Mutations in a minibinder against a DNA repair methyltransferase

The target was methylated-DNA--[protein]-cysteine S-methyltransferase from an uncultured Duncaniella species, possibly a single domain of the protein.

Target sequence: MNDRYSETDEVNHIGKGSEPASSSCCDVESGGYSGVIEKAALQLDEYFNGTRRSFDIPLLFVGTEFQKRVWNELLTIPYATPLSYGELARRIGMPSAVRAVANANGANAISIFVPCHRIIGTDRSLTGYGGGLPAKRHLLDVEGIAYREQ

Starting binder, 77 residues: MKFSEFIKEFAEALKENAKSEEEAAEYLQVFVKMALFFASQGQKSEEEQRKAMEKIKKAFKKGNFEEAVKLIKEFLQ

The site comprised a target helix running from Ser34 to Phe48, loops around Leu60 and Ala109 to Phe113, and a region from Tyr129 to Leu139. The binder met it with its first two helices. All structures were computed rather than measured, and each reported effect rested on a model's assessment of the predicted interface. Each design was built on the baseline, the best sequence up to that point.

The first design combined I7M and A39S. Binder Ile7 lay against target Ala41, while Ala39 touched target Phe48 and formed a backbone hydrogen bond with His138. The variant's predicted grip was looser than before. Met7 additionally reached target Leu44, and Ser39 kept the alanine's contacts, so the contacts did not explain the loss.

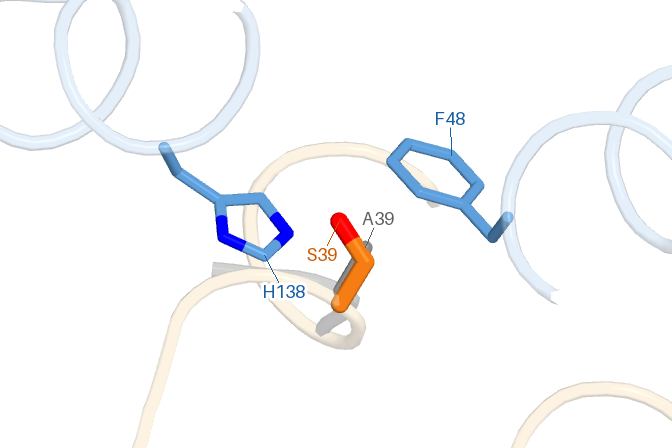
A39S beside target Phe48 and His138, with the old side chain gray, the new one orange and target residues blue. Each close-up shows one of several predicted models, with close polar atoms joined by dashes; only those that persist from model to model count as bonds in the text.

The second design carried F31M and F65I. Binder Phe31 rested on target Ala40, Ala41 and Leu44, whereas Phe65 had no lasting target contact. Predicted binding improved, and both mutations entered the baseline. Met31 retained all three partners and added target Ile37. A flexible hydrophobic chain may have fitted this helix face better than a rigid ring, although an indirect contribution from Ile65 could not be excluded.

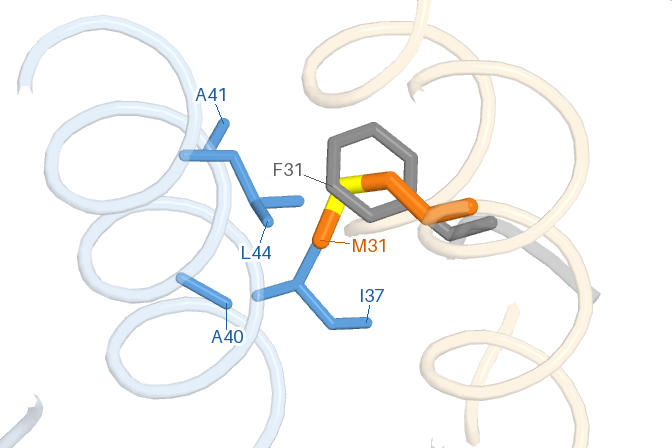
F31M with target Ile37, Ala40, Ala41 and Leu44.

Next came S4N and A35R. Binder Ser4 grazed target Asp45, and Ala35 sat against target Phe48. Given these mutations, the variant was expected to fall short of the baseline. Arg35 reached target Leu44 and formed a salt bridge with Asp45, but binder Phe3 lost target Asp45 and Phe48. The long arginine may have displaced packing worth more than the ion pair.

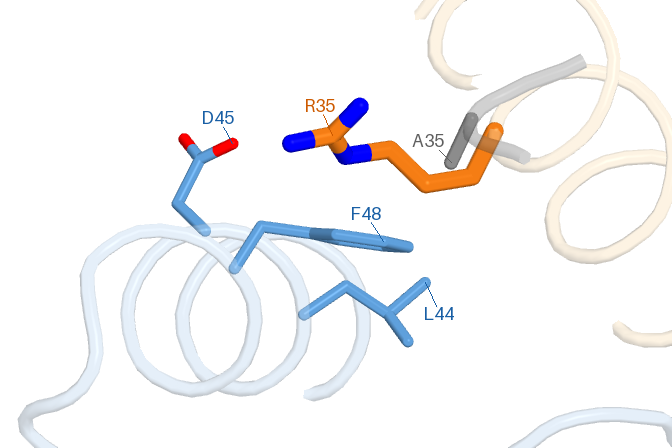
A35R with target Leu44, Asp45 and Phe48.

K15W, S20L and L36V were tested together. Binder Lys15 touched target Ser34 and Ile37 and formed a salt bridge with Glu38, Ser20 brushed target Tyr33, and Leu36 met target Ile112 and Leu139. With these mutations, the modelled association seemed to deteriorate sharply. The binder could not be placed reliably, leaving no new contacts to interpret. Removing the lysine's charge was one plausible cause.

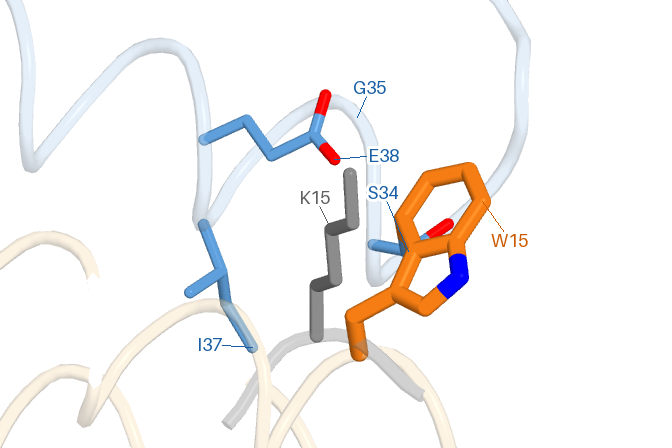
K15W with target Ser34, Gly35, Ile37 and Glu38.

The fifth design introduced L14M, E21S and V32Y. Binder Leu14 lightly touched target Ile37, Glu21 met target Tyr33 and Leu60 with a backbone hydrogen bond to the former, and Val32 lay against target Ser111 and Phe113. The predicted grip was much looser. Tyr32 hydrogen-bonded to the backbone of target Ala109, but binder residues 25, 28 and 29 lost contacts, and Ser21 only skimmed target Tyr33. The ring may have propped the second helix away from the surface.

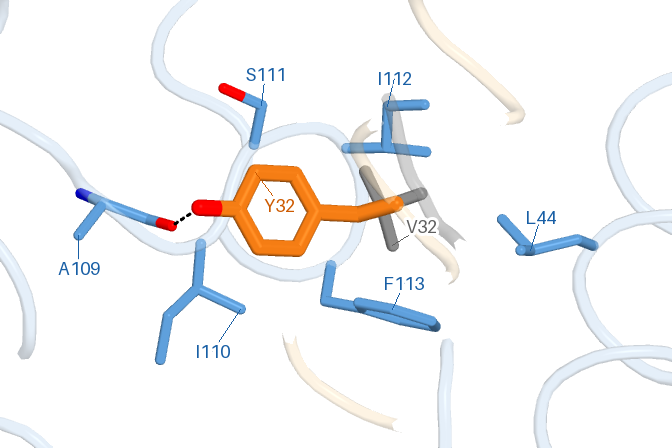
V32Y with target Leu44 and Ala109 to Phe113.

Q29E, A35G and F60L followed. Binder Gln29 contacted target Ala109, Ala35 contacted target Phe48, and Phe60 had no stable partner on the target. Relative to the baseline, computed binding deteriorated. Glu29 stayed against target Ala109, while Gly35 scarcely reached Phe48. Either the added charge or the thinner packing could have been responsible.

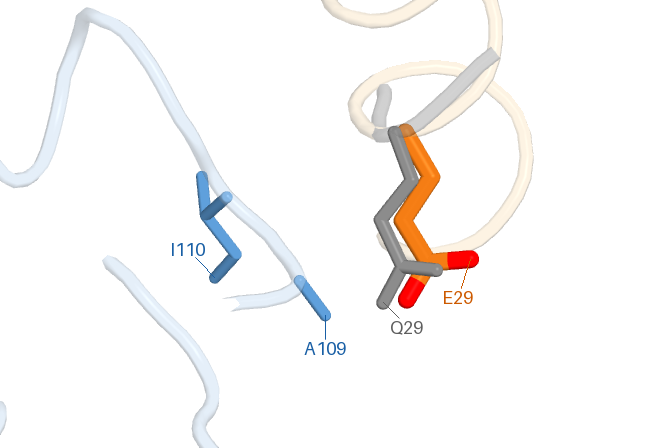
Q29E with target Ala109 and Ile110.

V32A was examined alone, shortening the binder side chain that faced target Ser111 and Phe113. The variant was expected to surpass the baseline, and it was carried forward. Ala32 kept both partners, and binder Gln29 gained target Ile110, although Leu28 lost target Phe113. Together with the tyrosine result, this suggested that a small residue let the helix settle against the loop.

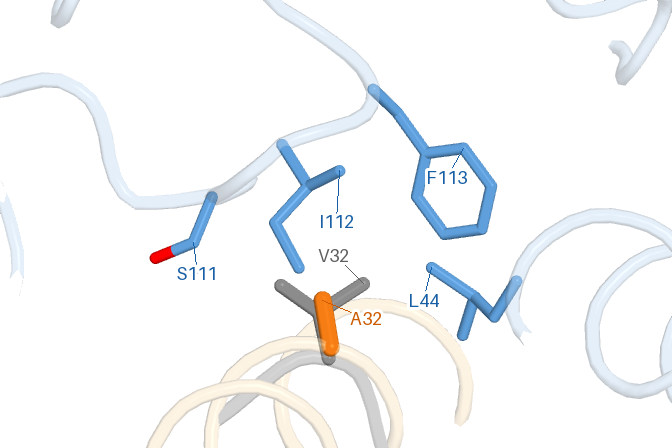
V32A with target Leu44, Ser111, Ile112 and Phe113.

The eighth design comprised A25Q, G42V and E74D. Binder Ala25 touched target Leu60, and neither Gly42 nor Glu74 engaged the target consistently. The modelled association seemed to weaken. Gln25 hydrogen-bonded to the backbone of target Pro58 and Leu60, while binder Glu21 lost its backbone bond to target Tyr33. Val42 and Asp74 found no steady partners, and the contacts offered no clear cause.

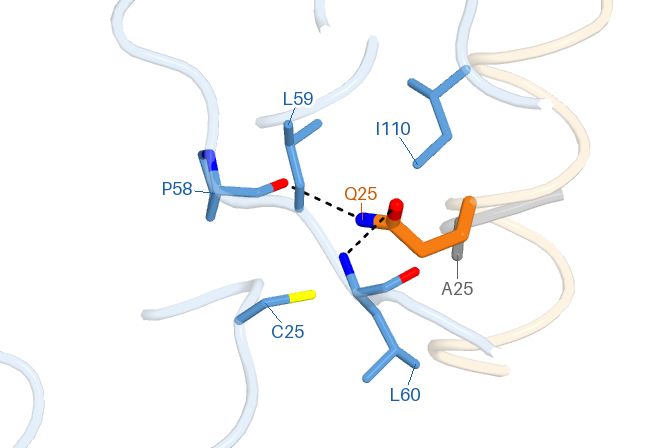
A25Q with target Pro58, Leu59 and Leu60.

A35T was then paired with L36R. Binder Ala35 grazed target Leu44 and Phe48, and Leu36 lay among target Tyr129, Ala135 and Leu139. The predicted grip was far looser than before. Thr35 met target Phe48 and Ile112. Arg36 hydrogen-bonded to target Ser111 and kept Ala135, but gave up Tyr129 and Leu139. The recess may have been too confined for a long, charged side chain.

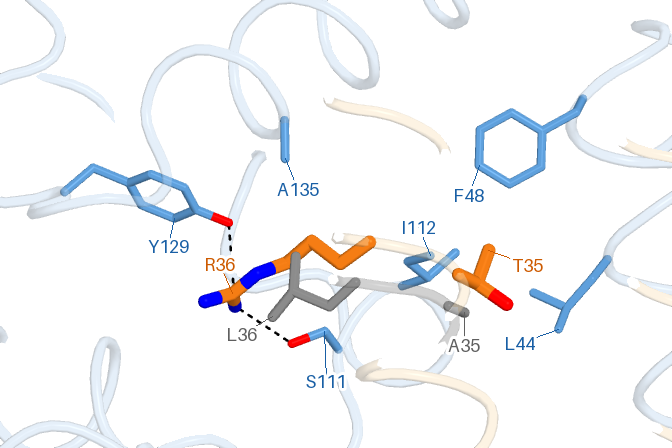
L36R and A35T with target Phe48, Ser111, Ile112, Tyr129 and Ala135, the old binder overlaid on the new pose.

The tenth design carried I7V and S20R. Binder Ile7 rested on target Ala41, and Ser20 was at the edge of target Tyr33. Predicted binding declined. Both replacements kept those contacts, but binder Phe3 lost target Phe48 and Lys15 lost target Ile37. The first helix may have been sensitive to side-chain shape at position 7, although neither valine nor methionine was tested alone.

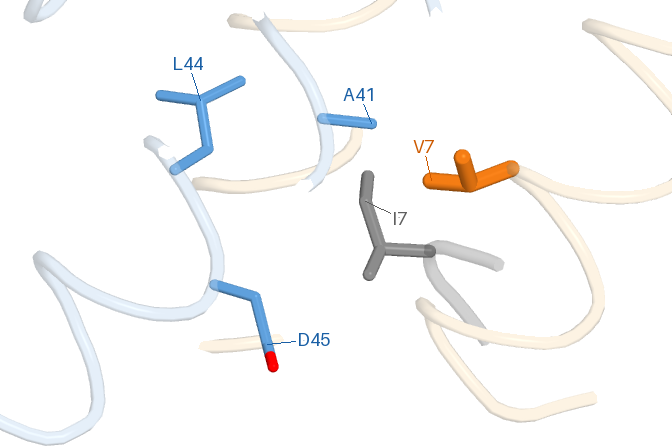
I7V with target Ala41, Leu44 and Asp45.

A25Q returned alongside L28V and L36N. Binder Ala25 touched target Leu60, Leu28 touched target Val36, and Leu36 touched target Tyr129, Ala135 and Leu139. The variant was expected to surpass the baseline by a wide margin, and all three mutations were retained. In a shifted pose, Gln25 bonded to the backbone of target Pro58, and Val28 reached target Ile57 and Phe113 as well as Val36. Asn36 hydrogen-bonded to target Ser111 and Tyr129. Its short amide probably suited those hydroxyl groups, while the smaller Val28 may have allowed closer seating. Their contributions could not be separated.

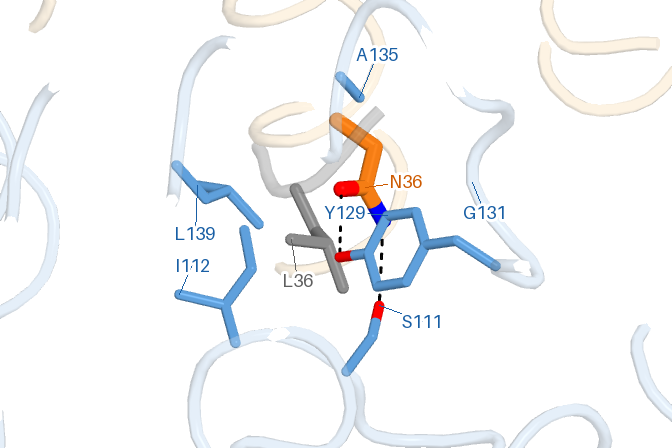
L36N with target Ser111, Ile112, Tyr129 and Gly131, the old binder overlaid on the new pose.

Q29E was next tested alone, at a point when binder Gln29 made only glancing contact with target Ala109 and Ile110. The modelled association seemed to deteriorate markedly. Glu29 pressed more fully against both residues, while binder Val28 lost target Ile57 and Phe38 lost target Phe48. Because glutamate and glutamine are similar in size, the likely cost was placing a negative charge against nonpolar residues, consistent with the earlier design containing Glu29.

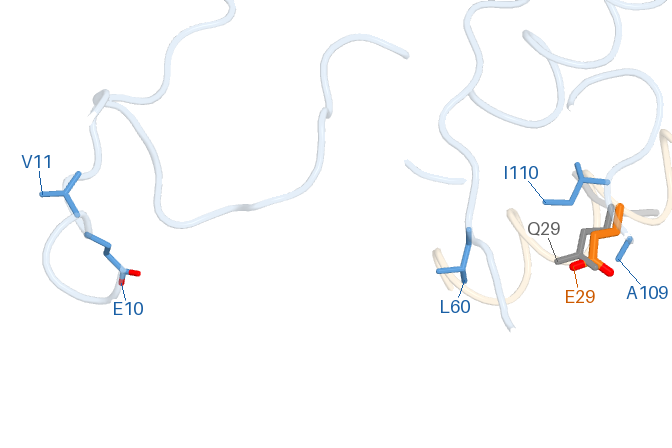
Q29E with target Glu10, Val11, Ala109 and Ile110.

The thirteenth design combined S4R, Q25Y and S40W. Binder Ser4 had a backbone hydrogen bond with target Asp45, Gln25 bonded to the backbone of target Pro58, and Ser40 skimmed target Pro134 and Ala135. The predicted grip was much looser. Arg4 formed a salt bridge with target Asp45, Tyr25 met target Pro58 and Leu60 without a hydrogen bond, and Trp40 lay on target Pro134 and Ala135. The pose moved, and binder Asn36 lost its bond to target Ser111, suggesting that added bulk had disturbed the polar anchors.

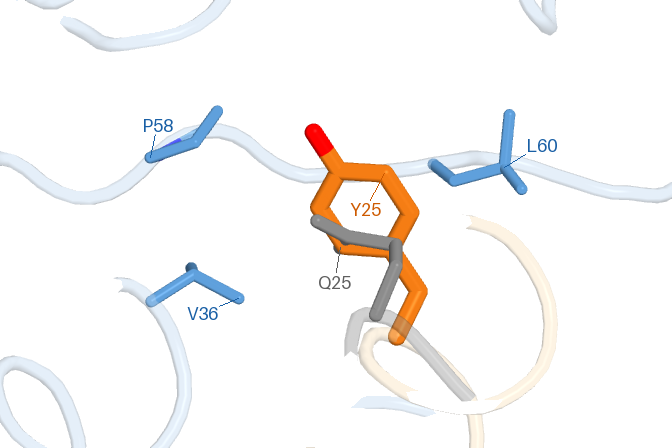
Q25Y with target Val36, Pro58 and Leu60, the old binder overlaid on the new pose.

A18G, K19Y and Q43M altered the binder's loops. Ala18 brushed target Ile37, Lys19 brushed target Tyr33, and Gln43 touched target Pro134 and hydrogen-bonded to Arg137. Computed binding fell steeply. Tyr19 met target Ile37 and bonded to the backbone of Ser34, but Gly18 and Met43 held no target contacts, and the pose changed. The tyrosine may have competed with binder Lys15, which lost target Ser34, while methionine could not replace the glutamine's hydrogen bond.

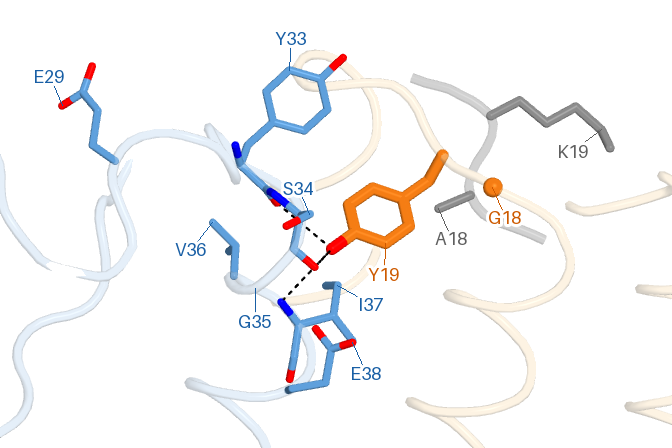
K19Y and A18G with target Tyr33, Ser34, Ile37 and Glu38.

E21K and E22L removed adjacent negative charges from the binder. Glu21 lay against target Tyr33, and Glu22 had no persistent target contact. The variant was expected to fall far short of the baseline. Lys21 left the target, and Leu22 only grazed target Tyr33. As with Ser21, weakened contact with that ring may have contributed, as may the loss of acidic residues that commonly stabilize the start of a helix.

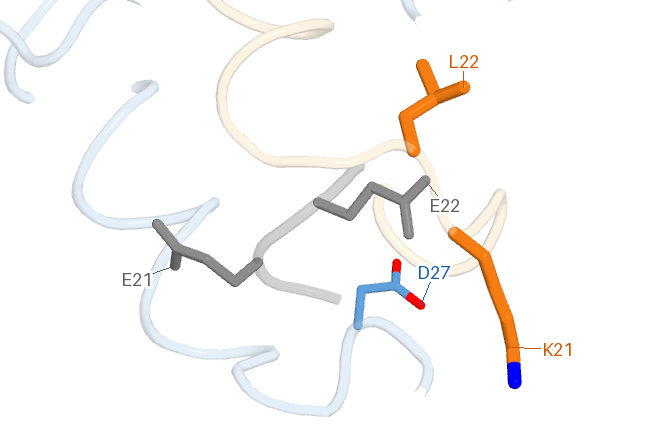
E21K and E22L with target Asp27, the old binder overlaid on the new pose.

A35G and G42V were then combined. Binder Ala35 rested on target Leu44 and Phe48, and Gly42 had no steady partner. The modelled association seemed to improve, and the pair joined the baseline. Gly35 lightly touched target Leu44, Phe48 and Ile112, Val42 reached target His138, and binder Ile7 gained target Ala41 and Leu44. Each mutation had previously appeared in a weaker design, so any benefit probably depended on the pose or the accompanying mutations.

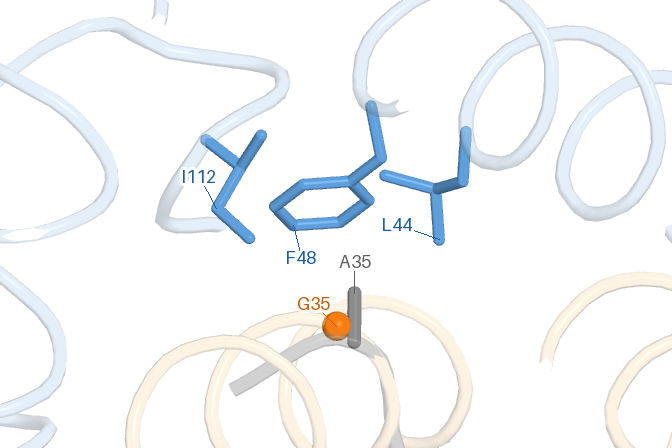
A35G with target Leu44, Phe48 and Ile112.

Another design introduced A11L, K55R and K57L. Binder Ala11 just reached target Ile37 and Ala41, while Lys55 and Lys57 made no lasting target contact. The predicted grip was far looser. Leu11 met both target residues more fully, but binder Ile7 lost target Leu44. Leucine may have wedged the helices apart, although indirect effects of Arg55 and Leu57, neither steadily touching the target, remained possible.

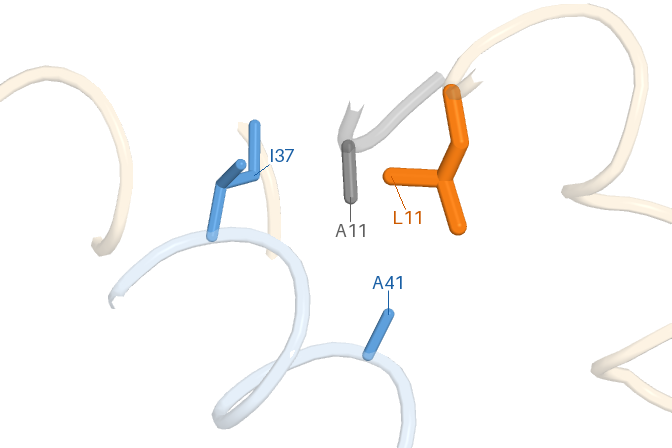
A11L with target Ile37 and Ala41.

The best design was therefore the sixteenth, carrying A25Q, L28V, F31M, V32A, A35G, L36N, G42V and F65I. It had a confidently modelled interface and was predicted to bind far better than the starting binder.

Final binder: MKFSEFIKEFAEALKENAKSEEEAQEYVQVMAKMGNFFASQVQKSEEEQRKAMEKIKKAFKKGNIEEAVKLIKEFLQ

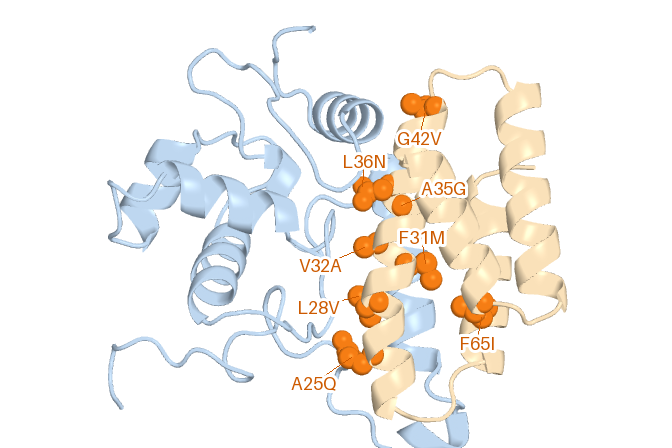
The final complex, with the target pale blue, the binder pale orange and side chains that differ from the start shown as orange spheres.

Overall, the predictions favored a close-fitting second helix with compact side chains. Binder Val28 faced target Val36, Ile57 and Phe113, flexible Met31 covered target Ala40, Ala41 and Leu44, and positions 32 and 35 were best kept small. Neutral amides served the loops, with binder Gln25 bonding to the backbone of target Pro58, Gln29 lying against target Ala109, and Asn36 linking target Ser111 and Tyr129. Further support came from hydrophobic binder residues: Phe3, Phe38 and Ala39 around target Phe48, Ile7 on target Ala41 and Leu44, and Val42 on target His138. Binder Lys15 paired with target Glu38, and Glu21 stayed against target Tyr33.

The predictions disfavored glutamate at binder position 29 and, less certainly, bulky residues at 11, 25, 32 and 40 or arginine at 35 and 36. Only V32A and Q29E were tested singly, so the other preferences remained inferences. An added salt bridge or hydrogen bond was not enough to raise predicted binding when existing contacts were lost with it.